# Side-chain changes in a minibinder against a bacterial histidine phosphatase family protein

Target, a bacterial histidine phosphatase family protein: MDVRPVLSSAADSARDWILMKTIFLLRHAKSSWDDTSRDDHDRPLNQRGERAAALVGRFLQQEGLIPDLILCSSAKRTRETLTLVQAVLGDDHPALIEPDLYLAAADVLFDRLRKVGEDAASVMLIGHNPGLEDLATTLIAPKATALEDKLAAKFPTGGLAVIRLPGTRWRDLKRRSGSLELFVVPRDLV

Starting minibinder: MSRRKPDATLVVPAPPGQSVRKMRELIELARRQNIRVILVVGKSSEVFDRALERFRALDAASR

All structures and binding effects described here are computed predictions, and none has been measured.

(1) The first candidate changes binder Arg24 to Tyr, in the first helix, where the arginine rests against target Pro94. Predicted affinity is essentially unchanged, and the starting sequence remains the working design. The tyrosine lies against target His93 and Pro94, and binder Val20 gains contact with target Leu69, while the salt bridge from binder Arg31 to target Asp91 disappears. An aromatic ring apparently covers the proline about as well as arginine's long stem.

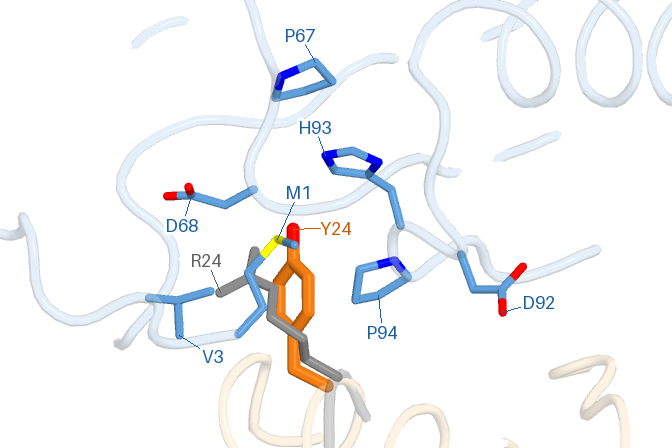
Arg24 to Tyr near target Asp68, His93 and Pro94, with the old side chain gray, the new one orange and target residues blue. Dashes in these pictures mark polar contacts in a single prediction; the text goes by what most predictions agree on, which may be fewer bonds.

(2) Binder Pro15, a loop residue that only grazes target Leu96, changes to Arg. Predicted affinity decreases sharply. The arginine finds no lasting partner and the binder shifts, separating its Met23 from target Leu69 and its Arg31 from target Asp91. Proline's rigidity probably helps shape this loop for docking.

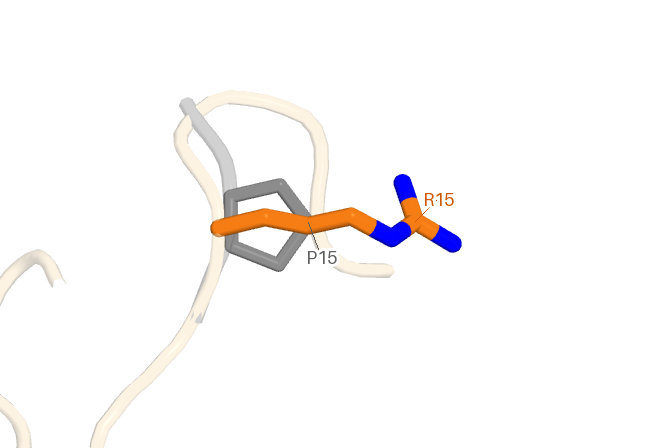
Pro15 to Arg, with no target residue near enough to draw.

(3) This candidate changes binder Pro16 to Val, at a loop position whose backbone hydrogen-bonds to target Arg112. Little happens to predicted affinity, and the proline stays. Valine keeps the bond and adds contact with target Arg112 and Lys115. A backbone bond can survive a change of side chain, and the extra packing seems to add little.

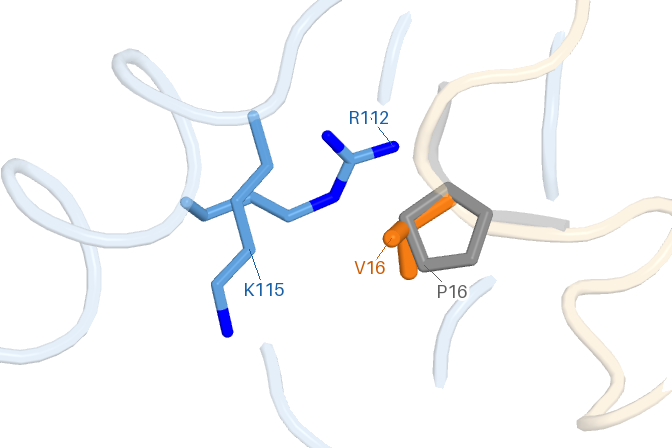
Pro16 to Val beside target Arg112 and Lys115.

(4) Three binder changes come together: Ser19 to Leu, Arg24 to Gln and Leu39 to Val. Loop residue Ser19 hydrogen-bonds to target Asp119, Arg24 touches target Pro94, and Leu39, in the second strand, pairs its backbone with target Ile97. Predicted affinity decreases greatly, and no reliable binding arrangement emerges. Leucine lacks serine's hydroxyl and the other two side chains are shorter, but the three effects cannot be separated.

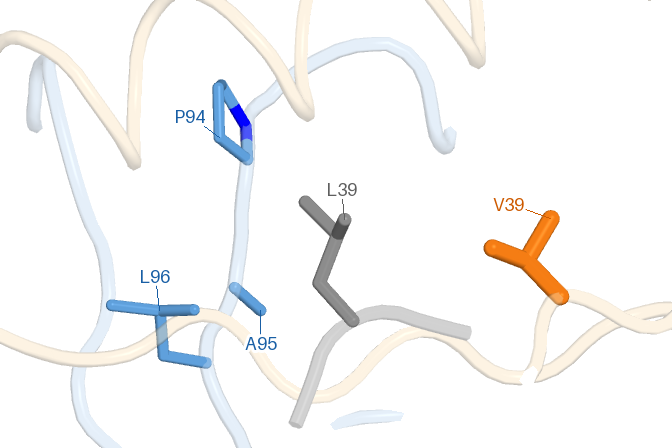
Leu39 to Val near target Pro94, Ala95 and Leu96, with the variant overlaid on the working design's pose.

(5) Binder Arg24, which lies against target Pro94, changes to Asn. A large decrease in predicted affinity follows. Asparagine still touches the proline, but the binder moves and its Met23 leaves target Leu69. Since uncharged tyrosine is tolerated here, the likelier cause is asparagine's short, polar side chain, which also favors helices poorly.

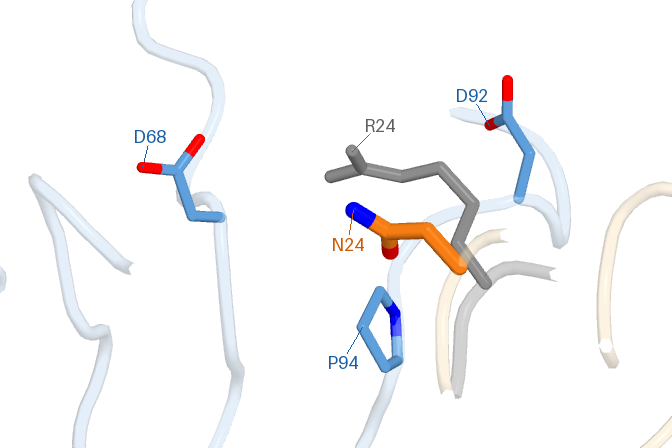
Arg24 to Asn among target Asp68, Asp92 and Pro94.

(6) The binder receives Pro16 to Trp, Ile27 to Met and Arg31 to His. Pro16 bonds through its backbone to target Arg112; in the first helix, Ile27 touches target Pro94 and Arg31 pairs with target Asp91. Predicted affinity decreases. Trp16 keeps the bond and leans on target Arg112 and Lys115, Met27 meets target Asp92 and His93, and His31 only brushes Asp91. Elsewhere, binder Val20 and Leu39 gain packing on target Leu69 and Leu96, respectively, and Arg24 bonds to the target Asp68 backbone. Binder positions 23 and 27 both leave Pro94, which may outweigh these gains, though no single change can be blamed.

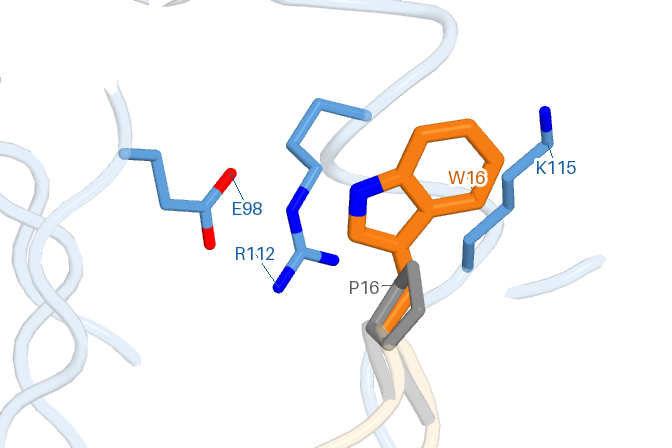
Pro16 to Trp near target Glu98, Arg112 and Lys115.

(7) Binder Val40, in the second strand and in faint contact with target Leu96 and Ile97, changes to Phe. Predicted affinity holds level, so valine is retained. The ring settles against Ile97, suggesting that this position has room for bulk but gains little from it.

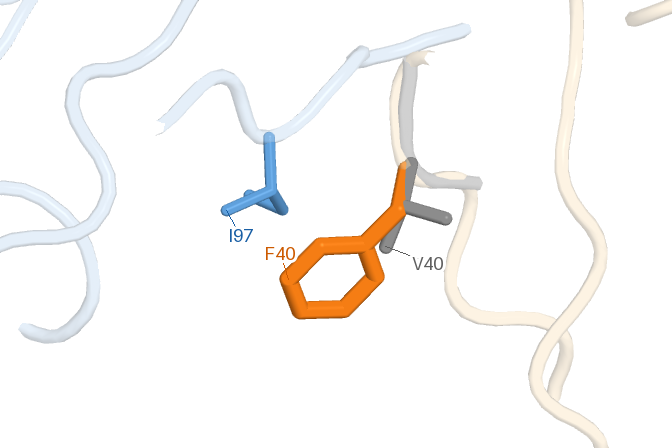
Val40 to Phe beside target Ile97.

(8) The next candidate changes binder Leu39 to Lys, where the backbone pairs with target Ile97. Predicted affinity decreases steeply, and the binder has no dependable placement. Lysine could make the same backbone bond, so the likely difficulty is a charge placed in nonpolar surroundings near target Leu96.

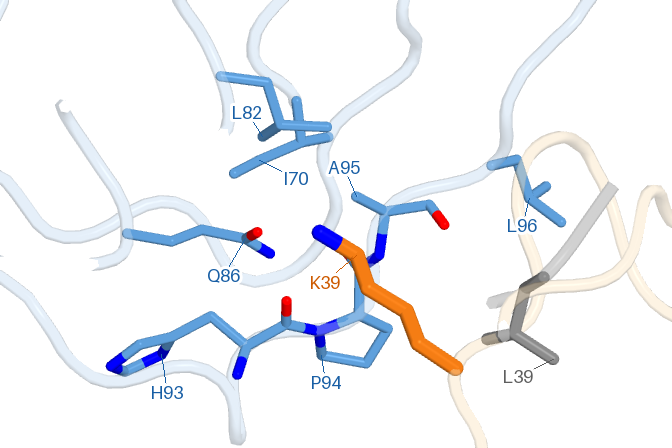
Leu39 to Lys near target Pro94, Ala95 and Leu96, with the variant overlaid on the working design's pose.

(9) Binder Ser19 to Leu, Arg24 to Tyr and Arg31 to His replace residues that contact target Asp119, Pro94 and Asp91, respectively. The decrease in predicted affinity is large, and the docking becomes uncertain. Tyr24 is tolerated alone and His31 appears in a candidate that still docks, so suspicion falls on Leu19, shared with candidate 4. A bulky nonpolar group may fit badly beside Asp119, but it is not tested alone.

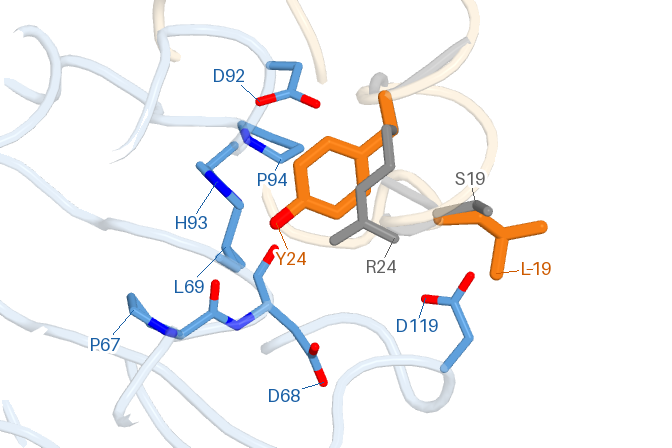
Arg24 to Tyr and Ser19 to Leu near target Asp68, Pro94 and Asp119, with the variant overlaid on the working design's pose.

(10) At the binder's amino terminus, Met1, which has no lasting target contact, changes to Gln. Predicted affinity increases, and this candidate becomes the working design. Glutamine also stays clear of the target, and binder Arg31 loses its salt bridge to target Asp91. The contacts do not explain the gain.

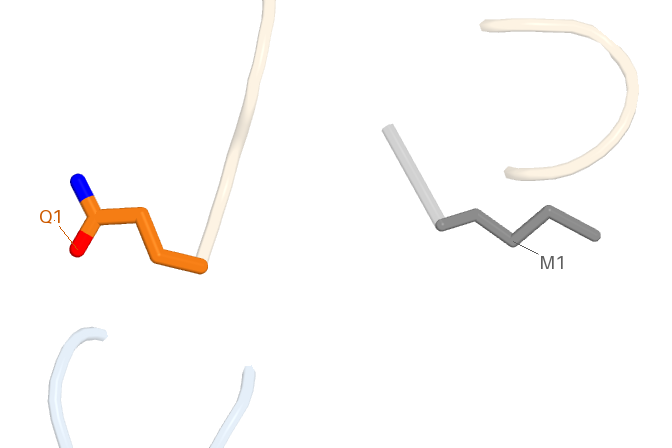
Met1 to Gln, with the old binder overlaid on the new pose and no target residue close enough to draw.

(11) Binder Gly17, a loop residue skimming target Lys115, Val116 and Gly117, changes to Asn. Predicted affinity stays about the same, and glycine is kept. Asparagine makes the same light contacts, perhaps because it accommodates many of the turn shapes that glycine does.

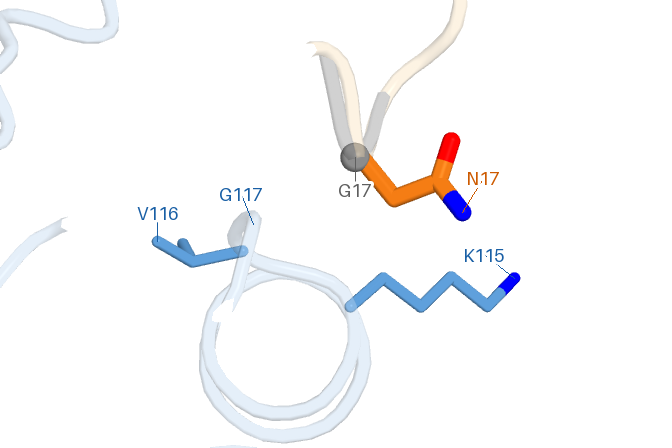
Gly17 to Asn beside target Lys115, Val116 and Gly117.

(12) Binder Arg24 to Asn is applied to the current working design, in which the arginine both touches target Pro94 and forms a salt bridge with target Asp68. Predicted affinity decreases sharply, with no trustworthy arrangement of the complex. As in candidate 5, asparagine seems too short and polar for this helix position.

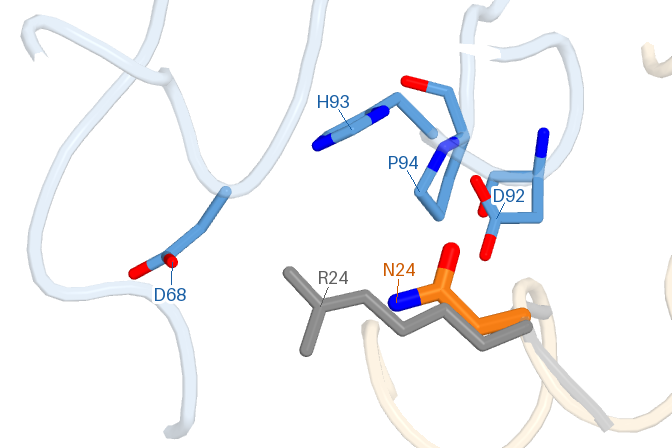
Arg24 to Asn near target Asp68, His93 and Pro94, with the variant overlaid on the working design's pose.

(13) Binder Gln18, in the loop and just brushing target Gly117, changes to Met. An increase in predicted affinity results, and Met18 joins Gln1 in the working design. Methionine touches Gly117 just as lightly, while the salt bridge from binder Arg31 to target Asp91 returns. That bridge has not tracked the outcomes, so the cause remains unclear.

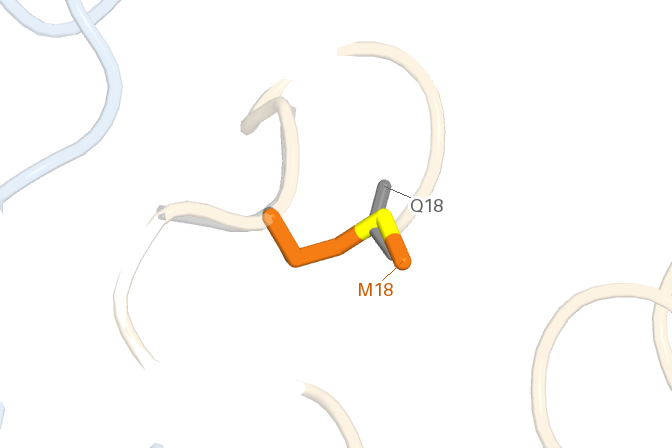
Gln18 to Met, with no target residue within drawing range.

(14) In the binder's second helix, Phe55, which makes no steady contact with the target, changes to Tyr. Predicted affinity scarcely moves, and phenylalanine stays. The tyrosine also lies outside the interface, where an added hydroxyl presumably matters little.

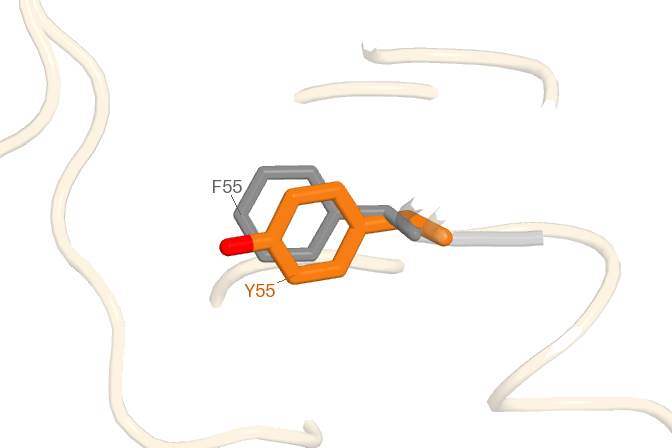
Phe55 to Tyr, with no target residue close enough to show.

(15) This candidate combines binder Ile27 to Leu, Lys43 to Glu and Arg54 to Phe. Ile27 rests on target Pro94, whereas Lys43, in a loop, and Arg54, in the second helix, have no stable target contacts. Predicted affinity increases, and all three changes enter the working design. Leu27 keeps Pro94 and also reaches target Asp92, while Glu43 and Phe54 stay off the target. Leucine's fit and preference for helices may help, as may the binder's reduced positive charge, but no change is isolated.

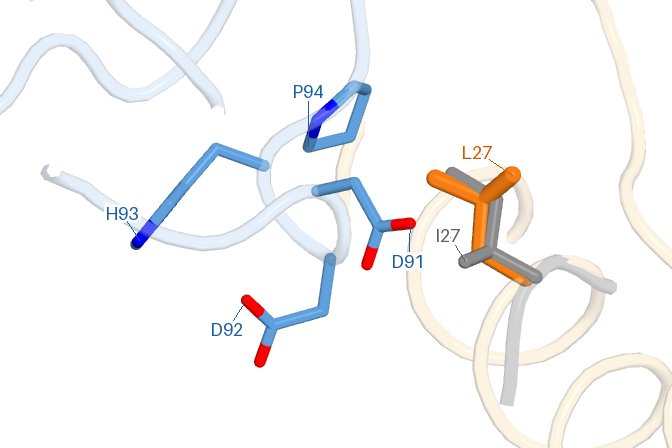
Ile27 to Leu beside target Asp91, Asp92, His93 and Pro94.

(16) Binder Leu39, which now packs against target Leu96 as well as pairing with Ile97, changes to Val. Predicted affinity decreases, so leucine is retained. Valine preserves both interactions, and binder Arg31 gains a salt bridge to target Asp92. The smaller side chain probably fills the space less completely; together with the lysine result, this suggests that both size and nonpolar character matter.

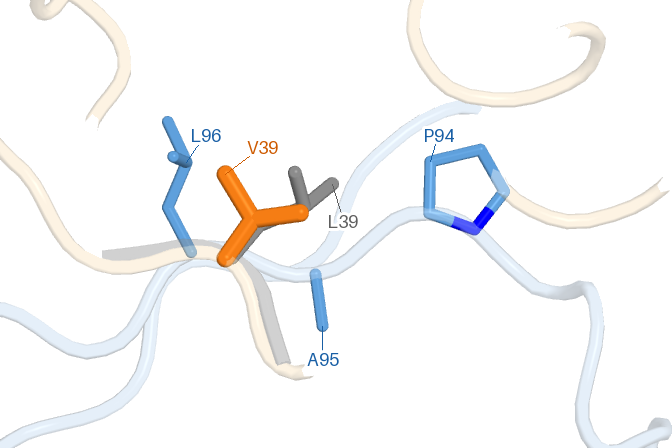
Leu39 to Val beside target Pro94, Ala95 and Leu96.

(17) Binder Met23, in the first helix, spans target Leu69, Pro94 and Leu96 and here changes to Leu. There is no appreciable change in predicted affinity, and methionine stays. Leucine touches only Pro94, and binder Ser19 loses its hydrogen bond to target Asp119. A nonpolar side chain on Pro94 may suffice, and the serine's bond appears dispensable in this setting.

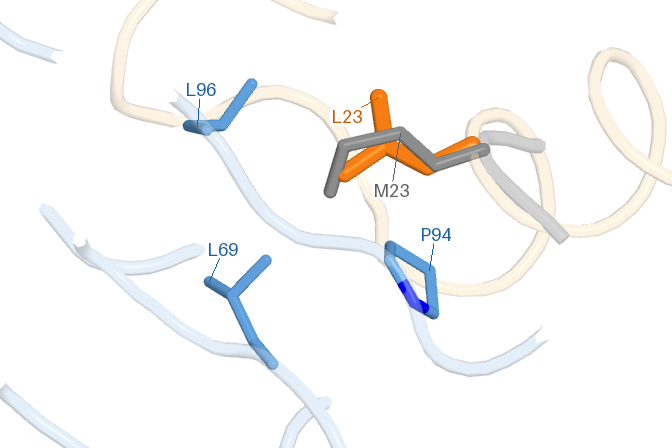
Met23 to Leu among target Leu69, Pro94 and Leu96.

(18) Binder Arg24, paired with target Asp68 and lying against Pro94, changes to Lys. Predicted affinity remains much as before, and arginine is kept. Lysine still packs on Pro94 but forms no bridge to Asp68, and a salt bridge from binder Arg3 to target Asp91 is also lost. As with tyrosine, covering the proline seems to matter more than charge pairing.

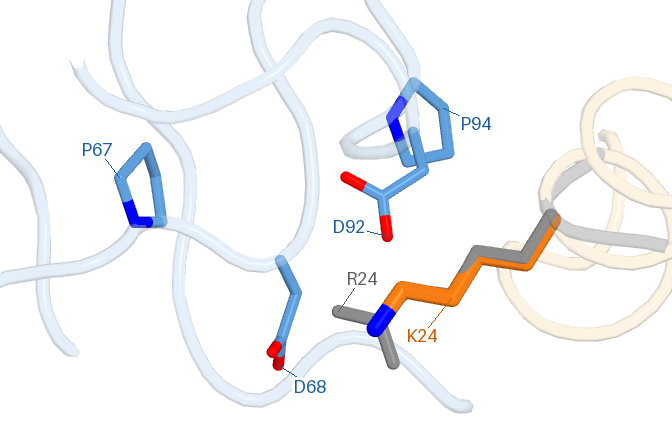
Arg24 to Lys near target Pro67, Asp68, Asp92 and Pro94.

The best design overall is candidate 15, carrying Met1 to Gln, Gln18 to Met, Ile27 to Leu, Lys43 to Glu and Arg54 to Phe. Its interface is modelled with confidence, and its predicted affinity increases greatly over the start, although only Leu27 among these changes makes firm target contact.

Final sequence: QSRRKPDATLVVPAPPGMSVRKMRELLELARRQNIRVILVVGESSEVFDRALEFFRALDAASR

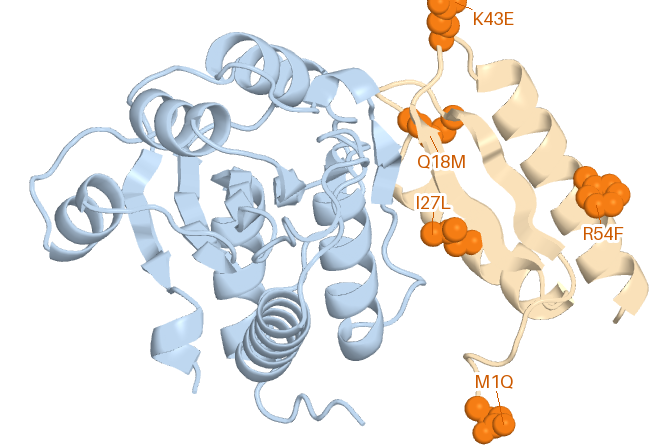
The final complex, with the target pale blue, the binder pale orange and side chains that differ from the start as orange spheres.

Against this target, the predictions favor a binder strand whose positions 39 and 41 pair through their backbones with target Ile97. Position 39 prefers leucine against target Leu96, and Val41 rests on target Glu98. Alongside, the first helix covers target Pro94 with nonpolar side chains at 23 (methionine or leucine) and 27 (leucine in the best design), and a long or aromatic one at 24 (arginine, lysine or tyrosine).

The preceding loop favors proline at 15, with the backbone at 16 bonded to target Arg112. The backbones of binder Val20 and Arg21 hold target Asp119, and Val20 packs on target Asp68 and Ala120. Keeping a small polar serine at 19 is the cautious choice. Salt bridges to target Asp68, Asp91 and Asp92 come and go without consistently affecting predicted affinity.

The predictions disfavor arginine at binder position 15, asparagine at 24, lysine or valine at 39 and, less certainly, leucine at 19.